The starting design is an antibody Fv modelled against a largely helical target, the MT1864/Rv1816-like C-terminal domain of an HTH-type transcriptional regulator from Actinomycetes. All structures and outcomes here are computer predictions, untested by experiment.

Target: MARAILRGYDLAEPDQTHAVRMLGSVFHGYVSLETAGGFSHTAVDPQESRAWILDSLDALLRNRATS

Starting design: VH: EVQLVESGGGLVQPGGSLRLSCAASGFNDINYVSHWVRQAPGKGLEWVASIIAFLGKTYYADSVKGRFTISADTSKNTAYLQMNSLRAEDTAVYYCARFQAFPGDGEPYKQYWGQGTLVTVSS VL: DIQMTQSPSSLSASVGDRVTITCRASQSIDDELAWYQQKPGKAPKLLIYSASTLQSGVPSRFSGSRSGTDFTLTISSLQPEDFATYYCQQSYDLLLTFGQGTKVEIK

Backbone model:
């Protein structure tokens, strides 16, 4: 799945490898912190942060492809 | 315990509509691509549609393009397949699946399947 | 679209036999191929991904290999629980394509 998704952004190596590591790290960190209850300390809805993170990752990947 | 539960299958007349649901529980699906795969009686597996919810991107088999719409509600960990203009050849067991998009380095790849829901399109 | 040509469509074998099933891709897909087992009335079960990587919990008698666009699933010593239908599936693009299936039957 990972490289098929990244080919949709026109990313080639080495950027595919960097993106796999970046997205894997972000998703692992998000799930780990959410599972530990880390997102319950403020009034900000965790679903808003999820959407914000996903939009930010999409924008970052699109910008890498134009470089 | 991870579970995928399909619902919404049934008997429908040609030209009719159905909406399938696939609810995920027991994991956070942020890092997963949702798929629908169907199997006509006595036939092989046929991919139908996919959604990468975190990118808002959808993909369809040519046989369903323009008639079926895949969507997701990430707040409910649920994917949907809206099926319009149904035909007899759409009769199948419909499986939902979640394929991990970006597995961690050195971690086992994760893939989950539901048990399927039967859609019968018949007069 | 990427087409997967799977062969044979069926085979008969005895417990203990070595079984091989092949898939050919219509274009280069690198190692981005999976093998599935399916028993009647059940969802497909992933056996192998990335052409040769064994999924967690799958017995070591299953193996996969690649030569160019030709992919092989091997069962080194067939067991009673291995009588099923097997599918290859490419994951090179997001238009997931399955082979036609290979039914493995008891001789």

Binder residues carry HC (heavy chain) or LC (light chain) and are numbered sequentially along each chain, not by an antibody scheme. Unprefixed residues belong to the target.

HC Ile30, HC Phe54 and HC Phe102 gather around Phe27. HC Asn28 hydrogen-bonds to Glu34 and Arg50, while HC Asp29 pairs with Arg50. LC Glu32 and LC Tyr92 hold Arg7. Each variant is built on the incumbent, the best design so far.

## HC 55, LC 93

Does HC Leu55→Trp/LC Asp93→Ser give the target a stronger partner than the starting design?

Prediction: Yes, a stronger one, which becomes the incumbent. In CDR-H2, leucine touched Tyr9 and Asp58. The larger indole also reaches Ile5, Leu23, Leu54, Leu57 and Leu61, and hydrogen-bonds to Leu54's backbone. Covering this hydrophobic patch probably helps, since LC 93 only grazes Ala4 with either side chain.

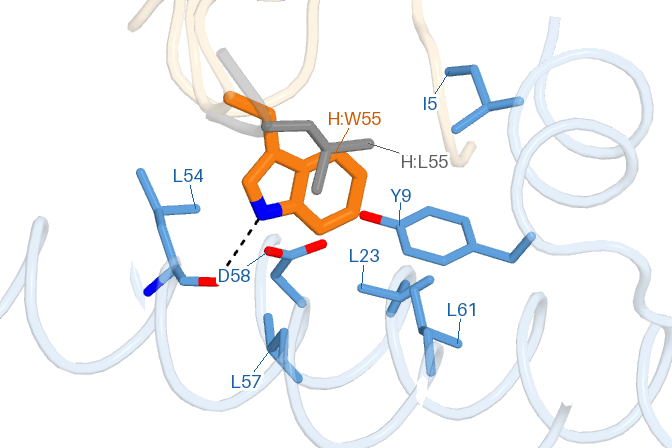
HC Leu55→Trp near Tyr9, Leu54 and Leu61, with the old side chain gray, the new orange and target residues blue. The close-ups each come from a single predicted structure, whose polar contacts are dashed; a bond that most other predictions lack is treated as absent in the text.

## HC 102, LC 92

How is binding affected by HC Phe102→Tyr/LC Tyr92→Trp?

Prediction: Very negatively. The variant has no reliable placement. In CDR-H3, HC Phe102 lay among Ala2, Ile5, Leu6, Leu23 and Phe27, where a hydroxyl may be unwelcome. The bulkier CDR-L3 ring could also disturb the hold on Arg7.

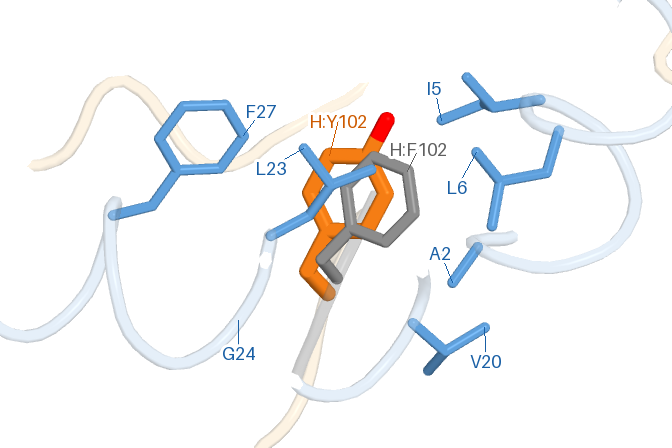
HC Phe102→Tyr near Ile5, Leu23 and Phe27.

## HC 31, LC 32

Is HC Asn31→Arg/LC Glu32→Asn expected to keep, gain or lose binding?

Prediction: Likely to lose a great deal. HC Arg31 still touches Phe27, but neutral LC Asn32 cannot form CDR-L1's salt bridge to Arg7. HC Asn28 also lets go of Val31 and Glu34, so both chains may contribute.

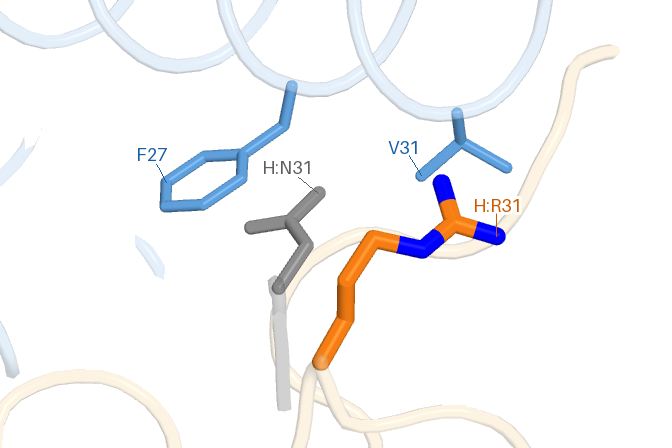
HC Asn31→Arg beside Phe27 and Val31.

## HC 101, LC 32

Does HC Ala101→Met/LC Glu32→Asp raise, lower or preserve binding?

Prediction: Lowers it. Methionine keeps the backbone bond to Ala2 and adds Ile5 and Phe27, while the shorter acid retains Arg7. However, HC Phe102 loses Ile5 and HC Trp55 loses its hydrogen bond, suggesting that the extra bulk displaces neighbours.

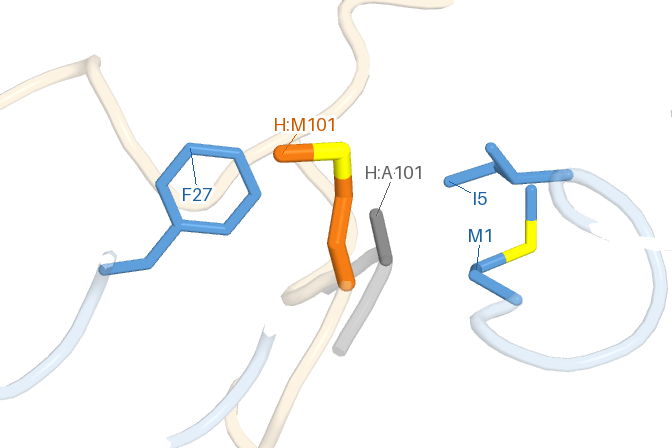
HC Ala101→Met near Ile5 and Phe27.

## HC 55 and 101, LC 30

Would HC Trp55→Phe/HC Ala101→Ile/LC Asp30→Gly make a stronger partner?

Prediction: No, a much weaker one. Phenylalanine covers less of the hydrophobic patch and lacks the indole's hydrogen-bond donor. Isoleucine touches Ala2 and Ile5 but loses the backbone bond, and glycine removes the salt bridge LC Asp30 makes with Arg7 in the incumbent. Any of these could matter.

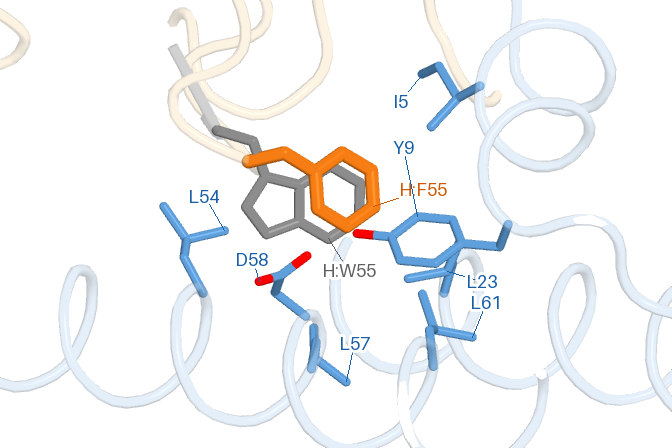
HC Trp55→Phe near Ile5, Tyr9 and Leu61.

## HC 30, LC 92

What does HC Ile30→Thr/LC Tyr92→Leu do to binding?

Prediction: It harms it greatly. In CDR-H1, isoleucine rested against Phe27, Tyr30 and Arg50, whereas the smaller, more polar threonine hardly reaches the surface. LC Leu92 stays against Arg7 without the backbone hydrogen bond. Both sites appear to loosen.

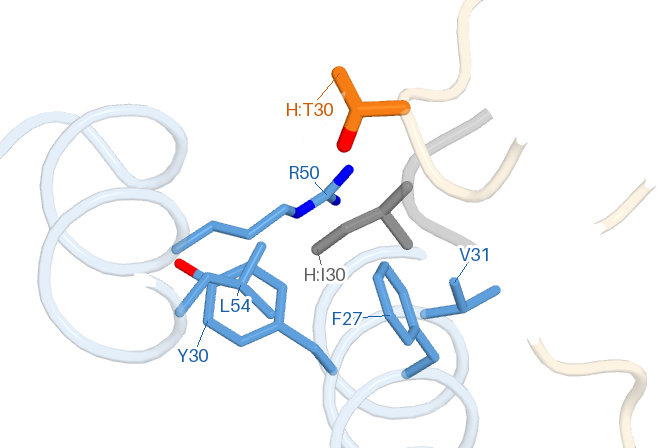
HC Ile30→Thr near Phe27, Tyr30 and Arg50.

## HC 53 and 104

Should HC Ala53→Thr/HC Gly104→Leu keep, gain or lose binding?

Prediction: Likely to gain, making this the incumbent. Leucine gives CDR-H3 a side chain against Gly24 and His28, where glycine made no lasting contact, and HC Phe102 picks up Val20. Target glycines leave room on a helix face, which leucine plausibly fills. HC 53 stays off the target.

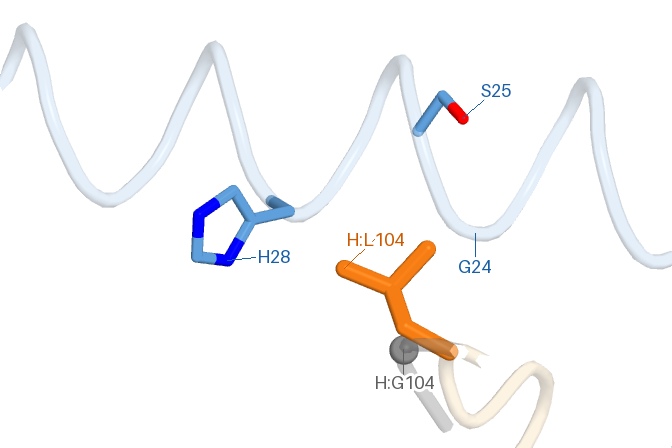
HC Gly104→Leu beside Gly24 and His28.

## HC 54, 105 and 110

Will HC Phe54→Met/HC Asp105→Glu/HC Lys110→Glu raise, lower or preserve binding?

Prediction: Raises it, and all three substitutions are carried forward. Flexible methionine keeps the contacts with Phe27 and Leu54. HC Glu105 retains the Arg21 salt bridge and, being longer, also lies along that arginine, a possible source of the gain. HC 110 makes no lasting contact either way.

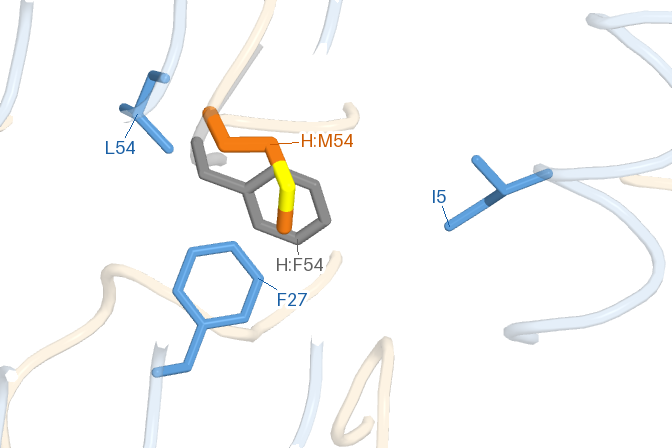
HC Phe54→Met near Phe27 and Leu54.

## HC 54 and 55

Does the target get a stronger partner from HC Met54→Phe/HC Trp55→Leu?

Prediction: No, a weaker one. HC 54 keeps its partners, but leucine touches only Tyr9, giving up Leu23, Leu54, Asp58, Leu61 and the hydrogen bond. This again points to tryptophan's value, without isolating it.

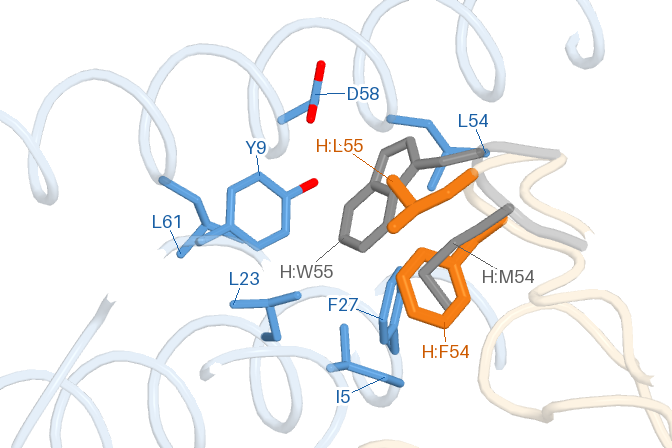
HC Met54→Phe/HC Trp55→Leu near Tyr9, Phe27 and Leu54.

## HC 29 and 30, LC 92

How does binding respond to HC Asp29→Glu/HC Ile30→Tyr/LC Tyr92→His?

Prediction: Negatively. HC Glu29 loses the Arg50 salt bridge. HC Tyr30 hydrogen-bonds to Arg50 but leaves Phe27, Tyr30 and Leu54, and HC Asn28 loses its hydrogen bonds. An added bond from LC His92 to Arg7 apparently cannot compensate.

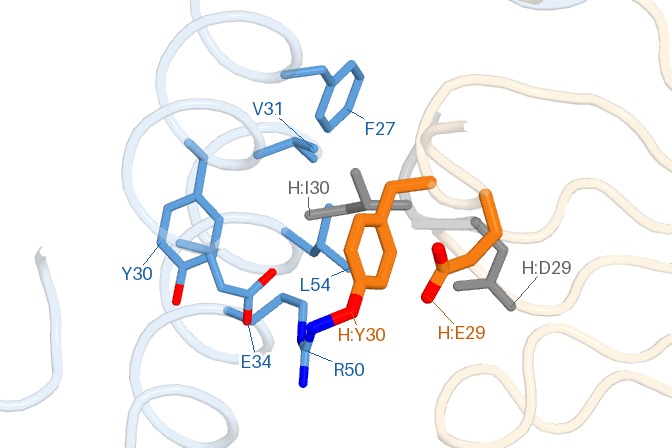
HC Asp29→Glu/HC Ile30→Tyr near Phe27, Val31 and Arg50.

## HC 30 and 54, LC 92

Is binding likely to be kept, gained or lost with HC Ile30→Asp/HC Met54→Leu/LC Tyr92→Asp?

Prediction: Lost, by a wide margin. The aspartates form salt bridges with Arg50 and Arg7 respectively, and leucine keeps methionine's partners. Yet the packing of both replaced side chains at HC 30 and LC 92 disappears, along with HC Asn28's bonds. Charge pairing seems a poor replacement here.

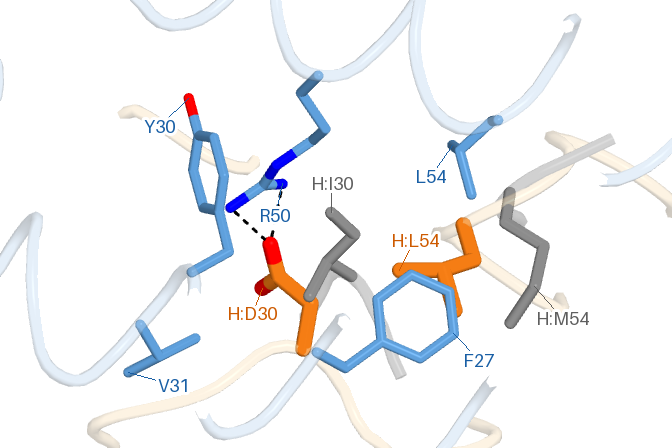
HC Ile30→Asp/HC Met54→Leu near Phe27, Arg50 and Leu54.

## HC 102 and 104

Is binding raised, lowered or preserved by HC Phe102→Tyr/HC Leu104→Ser?

Prediction: Sharply lowered. Tyrosine keeps phenylalanine's neighbours, but burying its hydroxyl among them is probably costly. Small, polar serine gives up Gly24 and His28.

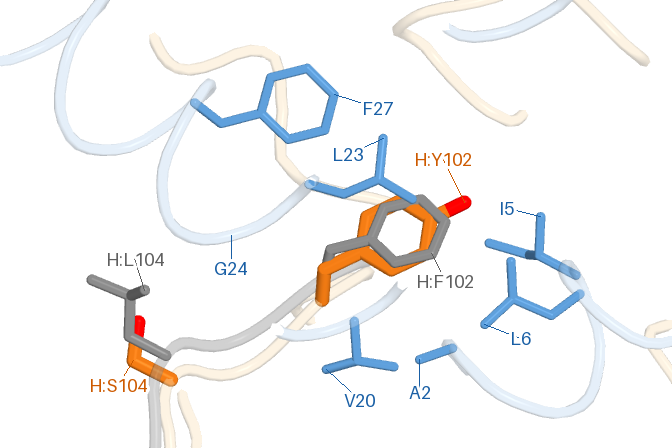
HC Phe102→Tyr/HC Leu104→Ser near Leu23, Gly24 and Phe27.

## HC 104, LC 92

Is HC Leu104→Trp/LC Tyr92→Leu a stronger partner than the incumbent?

Prediction: No, a far weaker one. Tryptophan adds Ser25 to Gly24 and His28, and LC Leu92 keeps its Arg7 contacts. LC Glu32 loses its salt bridge to Arg7, but the contacts do not clearly explain so large a drop.

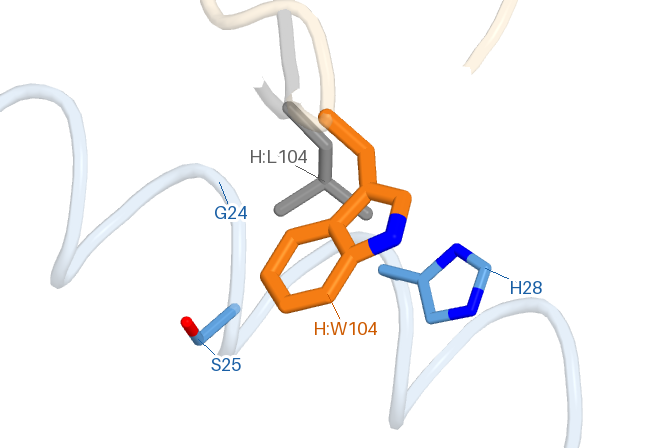
HC Leu104→Trp beside Gly24, Ser25 and His28.

## HC 30 and 33

How does HC Ile30→Thr/HC Val33→Leu affect binding?

Prediction: Very negatively. Leucine touches Met1 as valine did, but threonine leaves isoleucine's site and only brushes Val31 and Glu34. HC Asn28 loses its hold too, suggesting that isoleucine helps position CDR-H1.

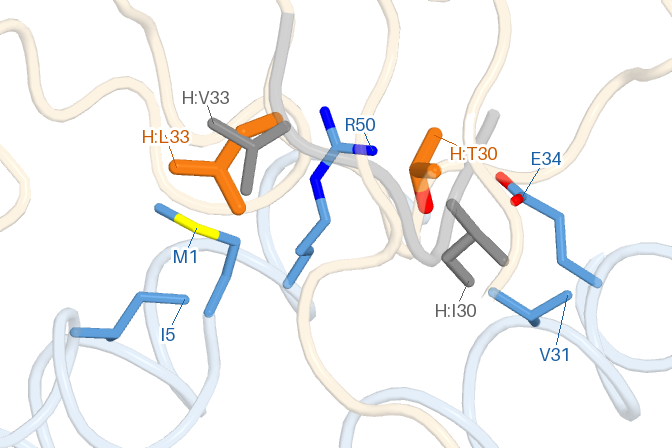
HC Ile30→Thr/HC Val33→Leu near Met1, Val31 and Glu34, with the old binder laid onto the new pose.

## HC 30, 102 and 104

Would HC Ile30→Gln/HC Phe102→Thr/HC Leu104→Thr keep, gain or lose binding?

Prediction: Likely to lose heavily. No dependable pose emerges. Three hydrophobic side chains turn polar together, presumably removing much of the packing around Gly24 and Phe27.

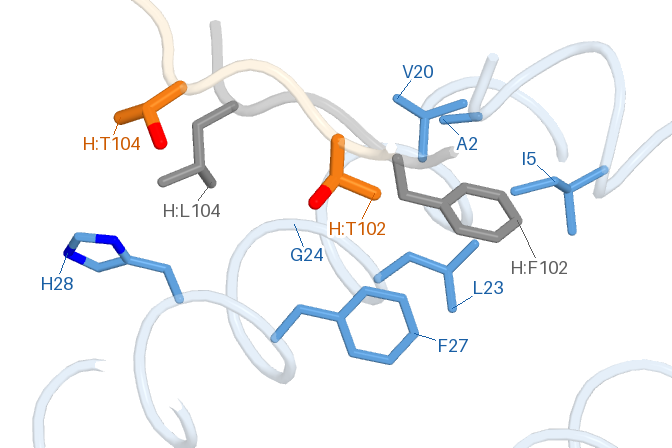
HC Phe102→Thr/HC Leu104→Thr near Gly24, Phe27 and His28.

## HC 31, LC 94

Should HC Asn31→Trp/LC Leu94→Gln raise, lower or preserve binding?

Prediction: It lowers it. Tryptophan spreads from Phe27 to Tyr30, Val31, Arg50 and Leu54, but may crowd its loop, since HC Asn28 and HC Asp29 lose their polar bonds. Glutamine hydrogen-bonds to Ala4's backbone while surrendering Met1 and Ile5.

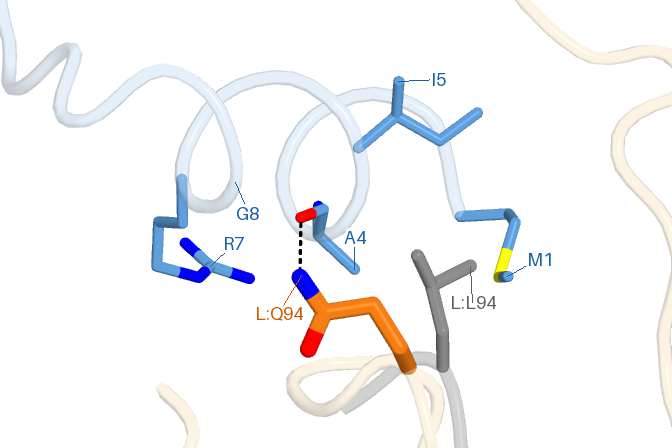
LC Leu94→Gln near Met1, Ala4 and Ile5.

## HC 30 and 102

Could HC Ile30→Lys/HC Phe102→Ile give the target a stronger partner?

Prediction: No, a weaker one. Lysine pairs with Glu34 but brings positive charge near Arg50, which loses its bonds to HC Asn28 and HC Asp29. HC Ile102 gains Gly24 and a backbone bond to His28 but misses Ile5, Leu6 and Val20, apparently filling the site less well than the ring.

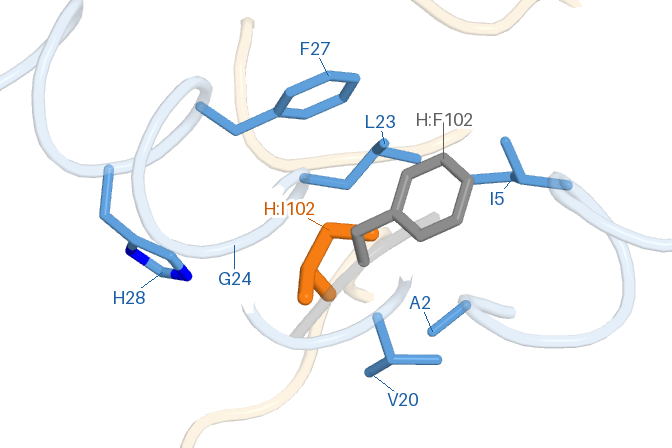
HC Phe102→Ile near Ile5, Leu23 and Phe27.

## What the target wants

The best design carries HC Ala53→Thr/Phe54→Met/Leu55→Trp/Gly104→Leu/Asp105→Glu/Lys110→Glu and LC Asp93→Ser. It is predicted to bind far better than the start, with moderate confidence in the interface.

Final design: VH: EVQLVESGGGLVQPGGSLRLSCAASGFNDINYVSHWVRQAPGKGLEWVASIITMWGKTYYADSVKGRFTISADTSKNTAYLQMNSLRAEDTAVYYCARFQAFPLEGEPYEQYWGQGTLVTVSS VL: DIQMTQSPSSLSASVGDRVTITCRASQSIDDELAWYQQKPGKAPKLLIYSASTLQSGVPSRFSGSRSGTDFTLTISSLQPEDFATYYCQQSYSLLLTFGQGTKVEIK

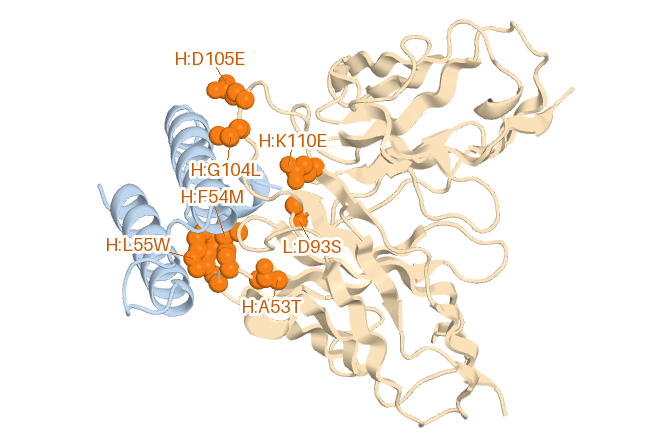
The final complex, with the target pale blue, the binder pale orange and side chains that differ from the start as orange spheres.

Because substitutions came in groups, each preference is an inference. The predictions favor a hydrophobic centre: HC Phe102 among Ile5, Leu6, Leu23 and Phe27, HC Trp55 against Leu54 and Leu61, HC Ile30 beside Phe27 and Tyr30, and HC Leu104 over Gly24. Small HC Ala101 and nonpolar LC Leu94 suit the target's N-terminus.

Around that centre, they favor acids facing arginines: HC Asp29 at Arg50, HC Glu105 at Arg21 and LC Glu32 at Arg7, supported by LC Tyr92. They disfavor polar replacements in the centre, even those that add a salt bridge, and CDR-H1 changes that break HC Asn28's hydrogen bonds.